# Mutations in a minibinder directed at Prp from Leptonema illini

A leucine one place from the end of the chain stood out in this site, since the starting binder gathered several side chains around it. It belonged to the target, the ribosomal processing cysteine protease Prp from Leptonema illini. Each effect was derived by comparing predicted complexes, so structures and outcomes alike were computed rather than measured.

Target sequence: MIEISLRSDSEGRLTELQATGHAGLAVKGNDILCAAVSALLENLAAGLSEVVKAAEVRRDGDELRILIRPEAATELLCGTTLLTLKRLQSQHPDRIRITIQPELS

Starting 72-residue minibinder: MTKKEKLSILLEALKKMPDDATTEEVKKVVREWQKEVGVKFSDSMLEIFAGGFDGKKASVDMVEEMIERVNN

Co-folded model of the target and the binder:
Amino acid sequence: MIEISLRSDSEGRLTELQATGHAGLAVKGNDILCAAVSALLENLAAGLSEVVKAAEVRRDGDELRILIRPEAATELLCGTTLLTLKRLQSQHPDRIRITIQPELS
Amino acid sequence: MTKKEKLSILLEALKKMPDDATTEEVKKVVREWQKEVGVKFSDSMLEIFAGGFDGKKASVDMVEEMIERVNN
Repeated sequence: MIEISLRSDSEGRLTELQATGHAGLAVKGNDILCAAVSALLENLAAGLSEVVKAAEVRRDGDELRILIRPEAATELLCGTTLLTLKRLQSQHPDRIRITIQPELS
Repeated sequence: MTKKEKLSILLEALKKMPDDATTEEVKKVVREWQKEVGVKFSDSMLEIFAGGFDGKKASVDMVEEMIERVNN
């Protein structure tokens, strides 16, 4: 199960993305879905931290955490990534779970 | 209004939509709900509610799951 947890600020902008289970350490190279999710998340992490320079990326084991200082550019990058992740989740509801934490702020 | 009550209003609004509602139609319903109950989501976060594809099923399923998490 790929788990994606999202947090937002009081204006509803994304401030944190946490992901687990997308690395596929136990099922290397045989999991096309894990590879697709990993590529999307690495693209987002690099775009936010290295291009926009408005995020910190932390990795601990198979956990990825992106801490985001929201601005227009981060919202644009997050928007394209969340759209695609939601499409993958809709196609694979038994493999991908997306949650918003805390529920309704 | 409790979080569960806010989510229940959204769930009922989504269920009334045609099964083949477009993503833009779903987003409009979510935005109207946000104004009604005082919840804020940016355009990027709204993508999570709209299901990614036309149809309402993924949006309904997400709201049902959110309600379940509030109960736990």

Besides surrounding that leucine, target L104, the binder laid its third helix against target L6, L82, I98 and I100. Each step was compared with the reference, the best design up to that point. Mutations always refer to the binder.

## Step 1. F41M

When F41M was introduced into the starting design, predicted binding improved. This loop phenylalanine had rested against target I100 and L104, whereas methionine only grazed target E11 and G12. Binder K3 gained a hydrogen bond to the target L104 backbone. The flexible side chain may have let the target's tail settle, although the contacts did not fully explain the gain. This variant became the reference.

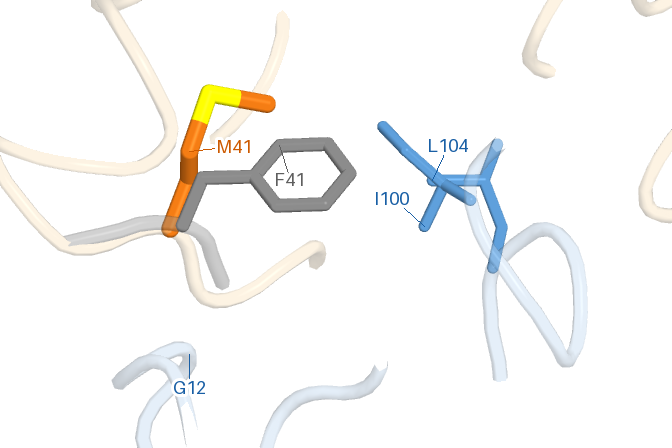
F41M near target G12, I100 and L104, with the old side chain gray, the new one orange and target residues blue. These views use one predicted model apiece and draw its polar contacts as dashes; only those that persist from model to model count as bonds in the text.

## Step 2. F53Y

Predicted binding of the F53Y variant was about level with the reference. In the loop after helix 3, tyrosine kept the ring's contacts with target R87 and Q91 and added a hydrogen bond to Q91. Such a bond may gain little where water competes for it. The reference was unchanged.

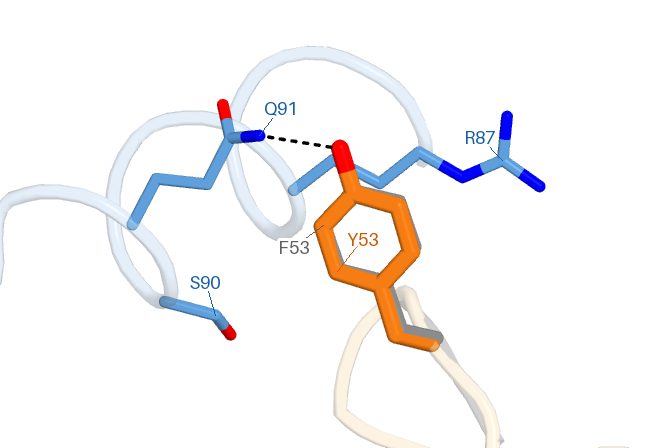
F53Y with target R87, S90 and Q91.

## Step 3. F49I

F49I was modeled next and appeared to impair binding severely. The helix 3 isoleucine still touched target I100, but binder W33 lost target L104 and binder M45 lost target L14. The larger aromatic ring had probably braced the surrounding interface, and it was retained.

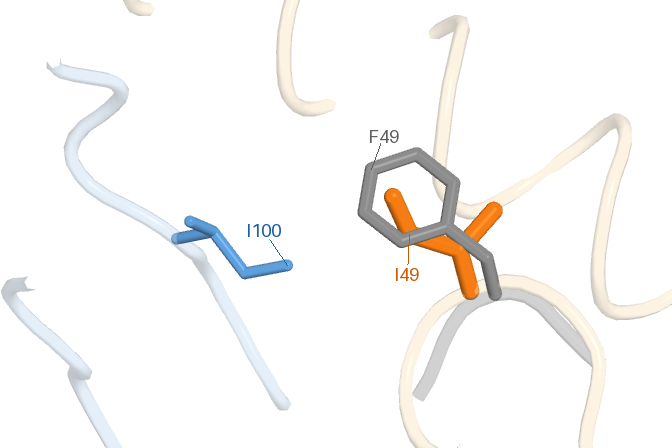
F49I beside target I100.

## Step 4. K3Y

It seemed that K3Y left predicted affinity lower. The helix 1 lysine had lain along target L104 and hydrogen-bonded to its backbone. Tyrosine instead bonded to the target I100 backbone and met target Q101 and P102. Binder L7, W33 and V39 all lost L104, suggesting that the ring displaced the tail from its hydrophobic seat. Lysine stayed.

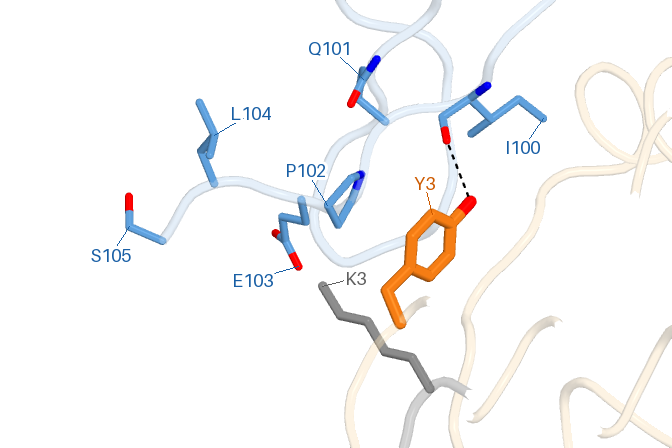
K3Y with target residues I100 through S105.

## Step 5. F49V

F49V rendered the binder far less potent in the prediction. Valine scarcely reached target I100, and binder W33 again lost target L104. Binder I48 and M66 picked up I100, as with isoleucine, but apparently could not replace the ring. The mutation was dropped.

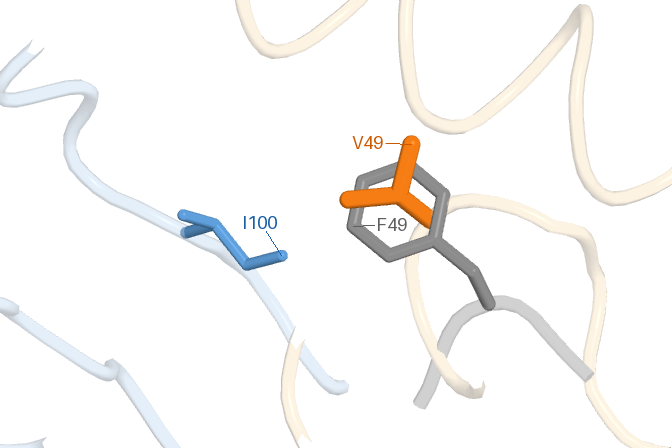
F49V beside target I100.

## Step 6. M45I, E47I and A58G

When M45I, E47I and A58G were introduced, predicted binding declined sharply. In helix 3, methionine had spanned target L6, L14 and I100, while the shorter isoleucine reached only L14. Binder I47 kept target L82 and L83 and added G79, and the helix 4 glycine lost a faint contact with target S90. Backbone hydrogen bonds from binder G51 and G52 also vanished. Lost reach at position 45 was a plausible but unisolated cause, and none of the three was kept.

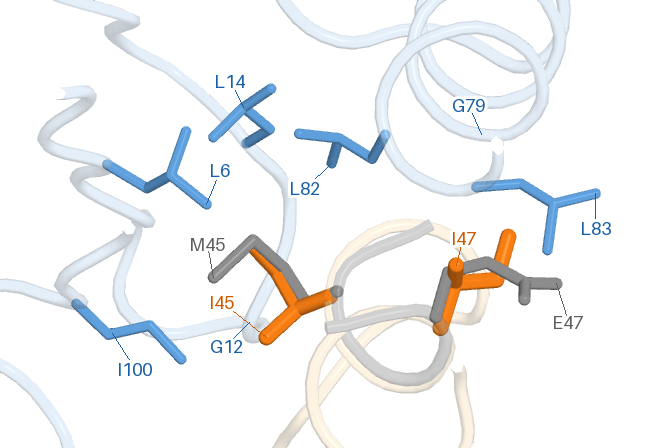
M45I and E47I with target L6, L14, L82, L83 and I100.

## Step 7. E47T, I48L and F53Y

The E47T, I48L and F53Y variant showed a loss in predicted binding. In helix 3, threonine kept target L83 but gave up L82, while leucine added target I100 to the isoleucine's contacts. Tyrosine again bonded to target Q91, and binder G51 lost its bond to target S90. Since F53Y alone was neutral, the helix mutations were the likelier cause. The set was discarded.

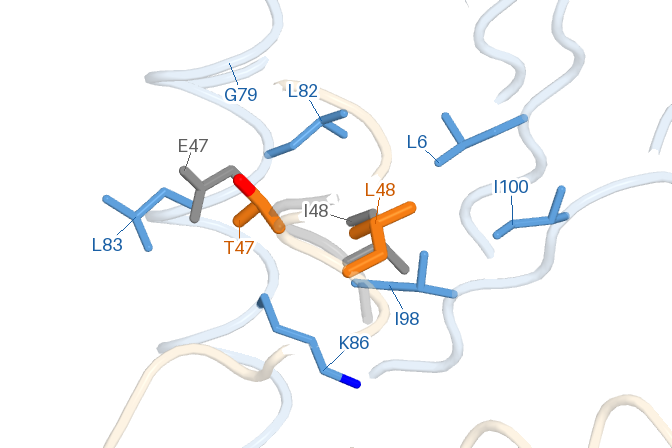
I48L and E47T with target L6, L82, L83, I98 and I100.

## Step 8. W33F

Modeling W33F indicated greatly impaired binding. The helix 2 tryptophan had contacted target L104, but the variant gave no reliable complex, leaving its contacts unknown. The smaller ring may have underfilled the leucine's seat or the binder's own core. Tryptophan was retained.

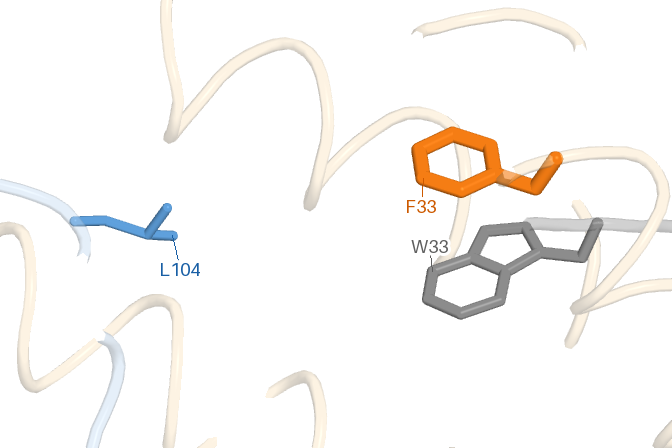
W33F near target L104.

## Step 9. E47F, I48Q and G51W

Together, E47F, I48Q and G51W seemed to leave predicted affinity much lower, and the binder could not be placed with confidence. Glutamine put a polar group where isoleucine had met target L6, L82 and I98. Large rings replaced both the glutamate beside target L82 and L83 and the loop glycine bonded to target S90. Any of these could have been disruptive, and none was adopted.

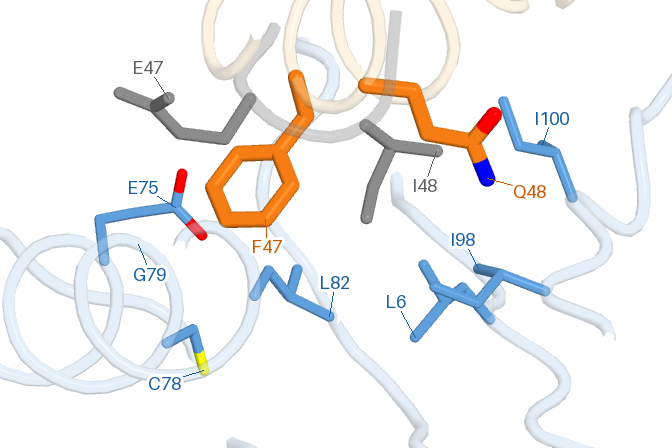
I48Q and E47F with target L6, G79, L82 and I98.

## Step 10. S42N

S42N made the binder much less potent in the model. Asparagine preserved the loop serine's hydrogen bonds to target G12 and E75 but lost contact with target R13. The binder shifted, and its S44 lost both the bond to E75 and contact with target C78. The junction before helix 3 seemed too tight for a larger side chain, so the reference stood.

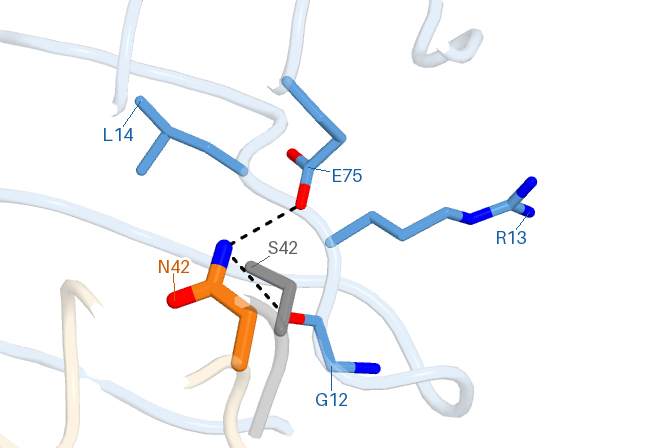
S42N with target G12, R13, L14 and E75.

## Step 11. S44H, E47K and G51L

With S44H, E47K and G51L introduced, predicted binding fell steeply, and no trustworthy arrangement emerged. Histidine replaced a small helix 3 serine fitted against target E75 and C78. Lysine reversed the charge beside target L82 and L83, and leucine added bulk near target S90. Crowding was plausible, but the causes could not be separated. The variant was set aside.

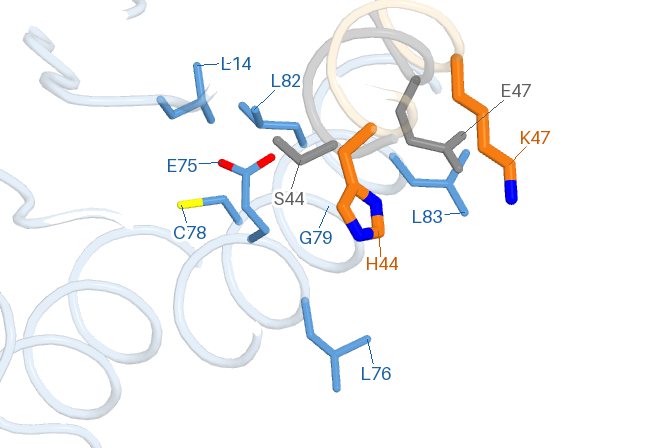
S44H and E47K with target E75, C78, L82 and L83.

## Step 12. E47L, F53M and E65D

For E47L, F53M and E65D, the result was a large loss in predicted binding. Leucine traded target L82 for G79, methionine kept target Q91 but lost R87, and the helix 4 aspartate preserved a salt bridge to target R97. Binder G51 lost its bond to target S90. A flat ring may have suited the arginine better than methionine did, although this was not tested alone. Nothing was carried forward.

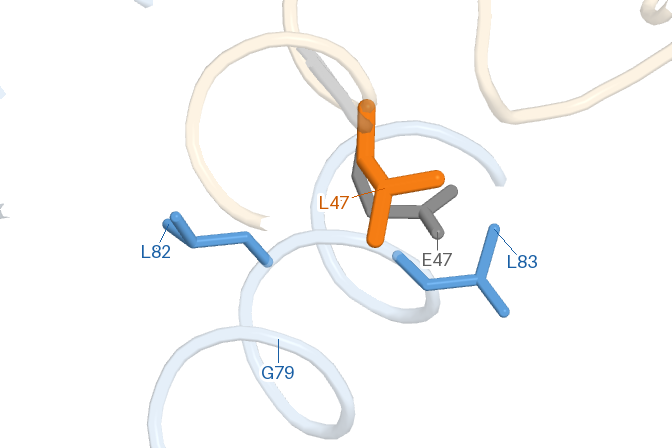
E47L with target G79, L82 and L83.

## Step 13. V30I, S42G and E65D

V30I, S42G and E65D were modeled together and appeared to enhance binding. Position 30, in helix 2, had no stable target contact before or after, and D65 lacked the salt bridge to target R97. Glycine kept the backbone pairing with target G12 while giving up the serine's other contacts. Binder D43 gained a backbone hydrogen bond to target E75, binder E47 reached target G79, and binder K6 met target L104. Removing the serine side chain may have let helix 3 sit closer, but no mutation could be credited individually. All three entered the new reference.

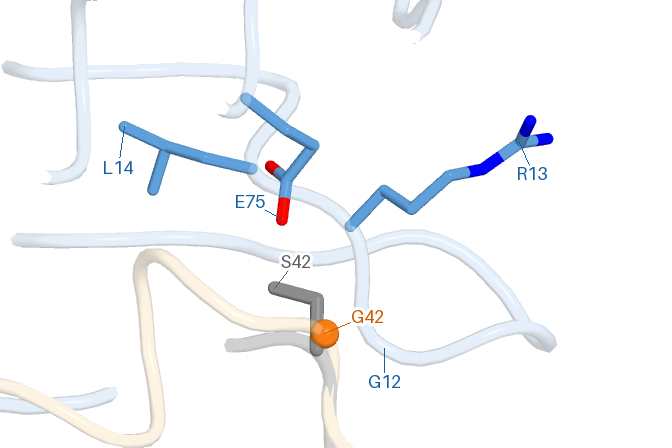
S42G with target G12, R13, L14 and E75.

## Step 14. D43V, S44G and M66S

D43V, S44G and M66S seemed to leave predicted affinity far lower. At the start of helix 3, both new residues lost their hydrogen bonds to target E75, and position 44 also lost target C78. In helix 4, serine gave up the methionine's contact with target E103. Loss of the polar anchor at E75 offered a likely explanation, though not a proven one. The reference was kept.

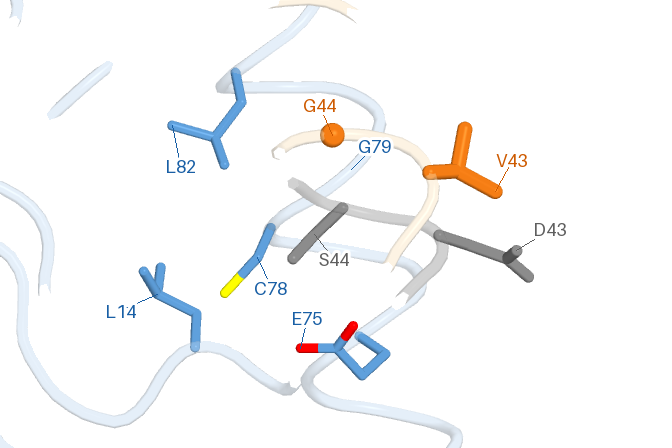
S44G and D43V with target E75, C78, G79 and L82.

## Step 15. G52V

G52V rendered the binder considerably less potent in the prediction. The loop glycine's backbone had hydrogen-bonded to target R87, whereas valine touched target L83 instead. The turn probably needed a backbone shape that glycine adopts easily and branched valine does not. Glycine remained.

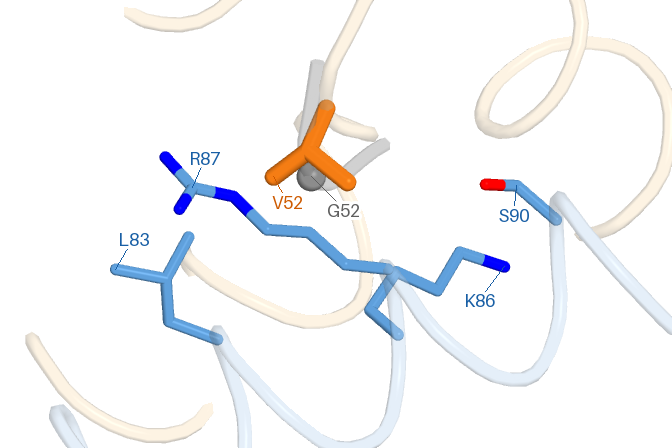
G52V with target L83, K86, R87 and S90.

## Step 16. F53Y

When F53Y was introduced into the current reference, predicted binding held roughly steady. The ring retained target R87, S90 and Q91 and again added a hydrogen bond to Q91, while binder G51 lost its bond to S90. These changes may have offset each other, and phenylalanine stayed.

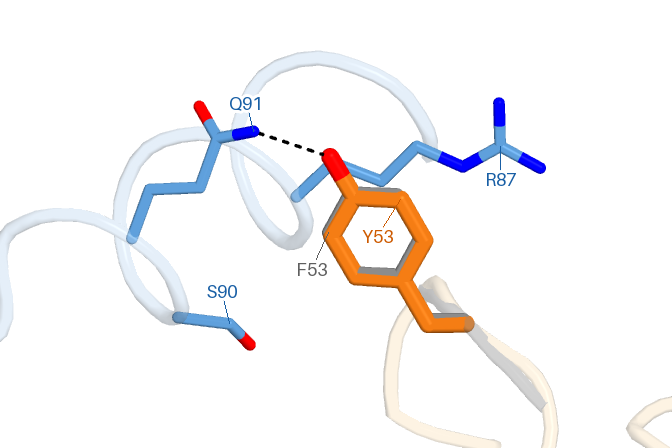
F53Y with target R87, S90 and Q91.

## Step 17. K40N, E47Y and I48L

The K40N, E47Y and I48L variant showed a large predicted loss of binding. The loop asparagine still met target E11 and bonded to the S10 backbone. Tyrosine retained only target G79, losing L82 and L83. Leucine gained target K86 and I100 but lost L6, as did binder M45. Helix 3 appeared less well seated, and the combination was not kept.

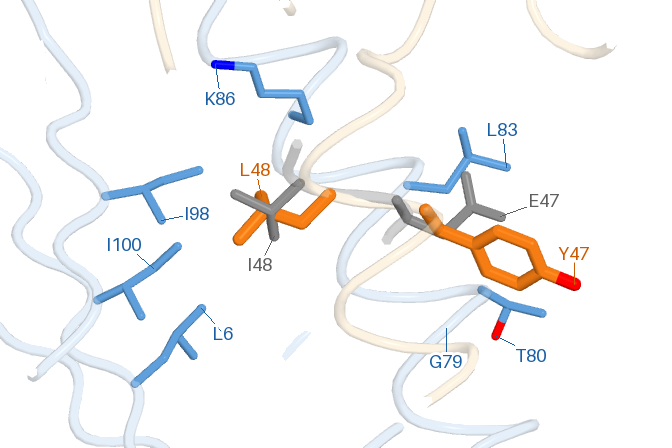
I48L and E47Y with target L6, G79, L83, K86, I98 and I100.

## Step 18. F49Q

In the model, F49Q appeared to impair binding heavily. Glutamine made only marginal contact with target I100, and binder G51 lost its bond to target S90. Like isoleucine and valine, it lacked the broad nonpolar ring that this position seemed to need. It was not adopted.

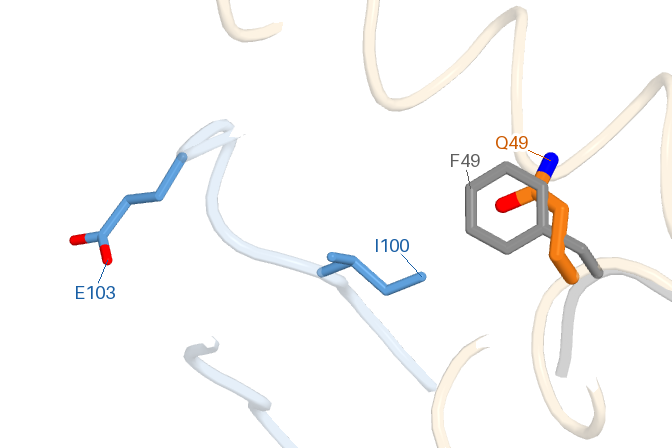
F49Q with target I100 and E103.

## Step 19. K40N, S44M and V70Y

It seemed that K40N, S44M and V70Y left predicted affinity much lower, with no dependable placement of the binder. The original residues had contacted target S10 and E11, E75 and C78, and E103, respectively. Methionine could not supply the serine's side-chain hydrogen bond and may have crowded the helix, but the two loop mutations could also have contributed. The reference was unchanged.

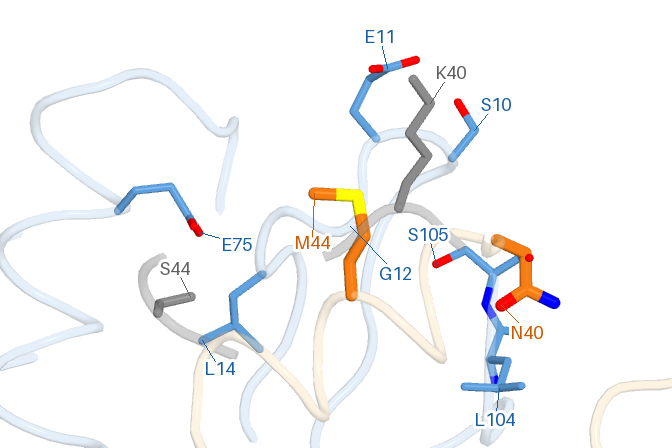
K40N and S44M laid onto the earlier design's pose, with target S10, E11 and E75.

## The final design and what the target favored

The best design came from step 13 and carried V30I, F41M, S42G and E65D. It was predicted to bind far better than the starting design, with a confidently modeled interface.

Final sequence: MTKKEKLSILLEALKKMPDDATTEEVKKVIREWQKEVGVKMGDSMLEIFAGGFDGKKASVDMVEDMIERVNN

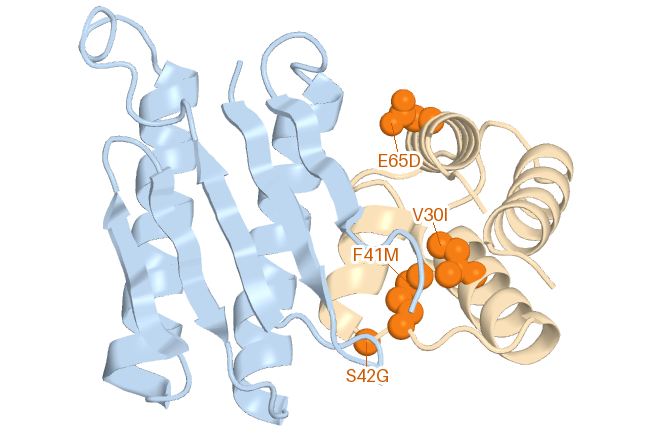
The final complex, with the target pale blue, the binder pale orange and side chains differing from the start as orange spheres.

The predictions favored enclosing target L104 with binder K3, K6, L7, W33 and V39, with methionine preferred to phenylalanine at nearby position 41. They also favored hydrophobic binder residues M45, I48 and F49 over target L6, L82, I98 and I100. The large aromatics W33 and F49 tolerated none of their tested replacements. Evidence for M45, I48 and the neighboring E47 was weaker, because they changed only in combinations.

At either end of helix 3, the predictions favored small residues and backbone hydrogen bonds. Binder G42 paired with target G12, binder D43 and S44 engaged target E75, and binder G51 and G52 bonded to target S90 and R87. Either phenylalanine or tyrosine served at position 53. The changes to avoid were added bulk at these tight turns, smaller side chains at positions 33 and 49, and tyrosine at position 3.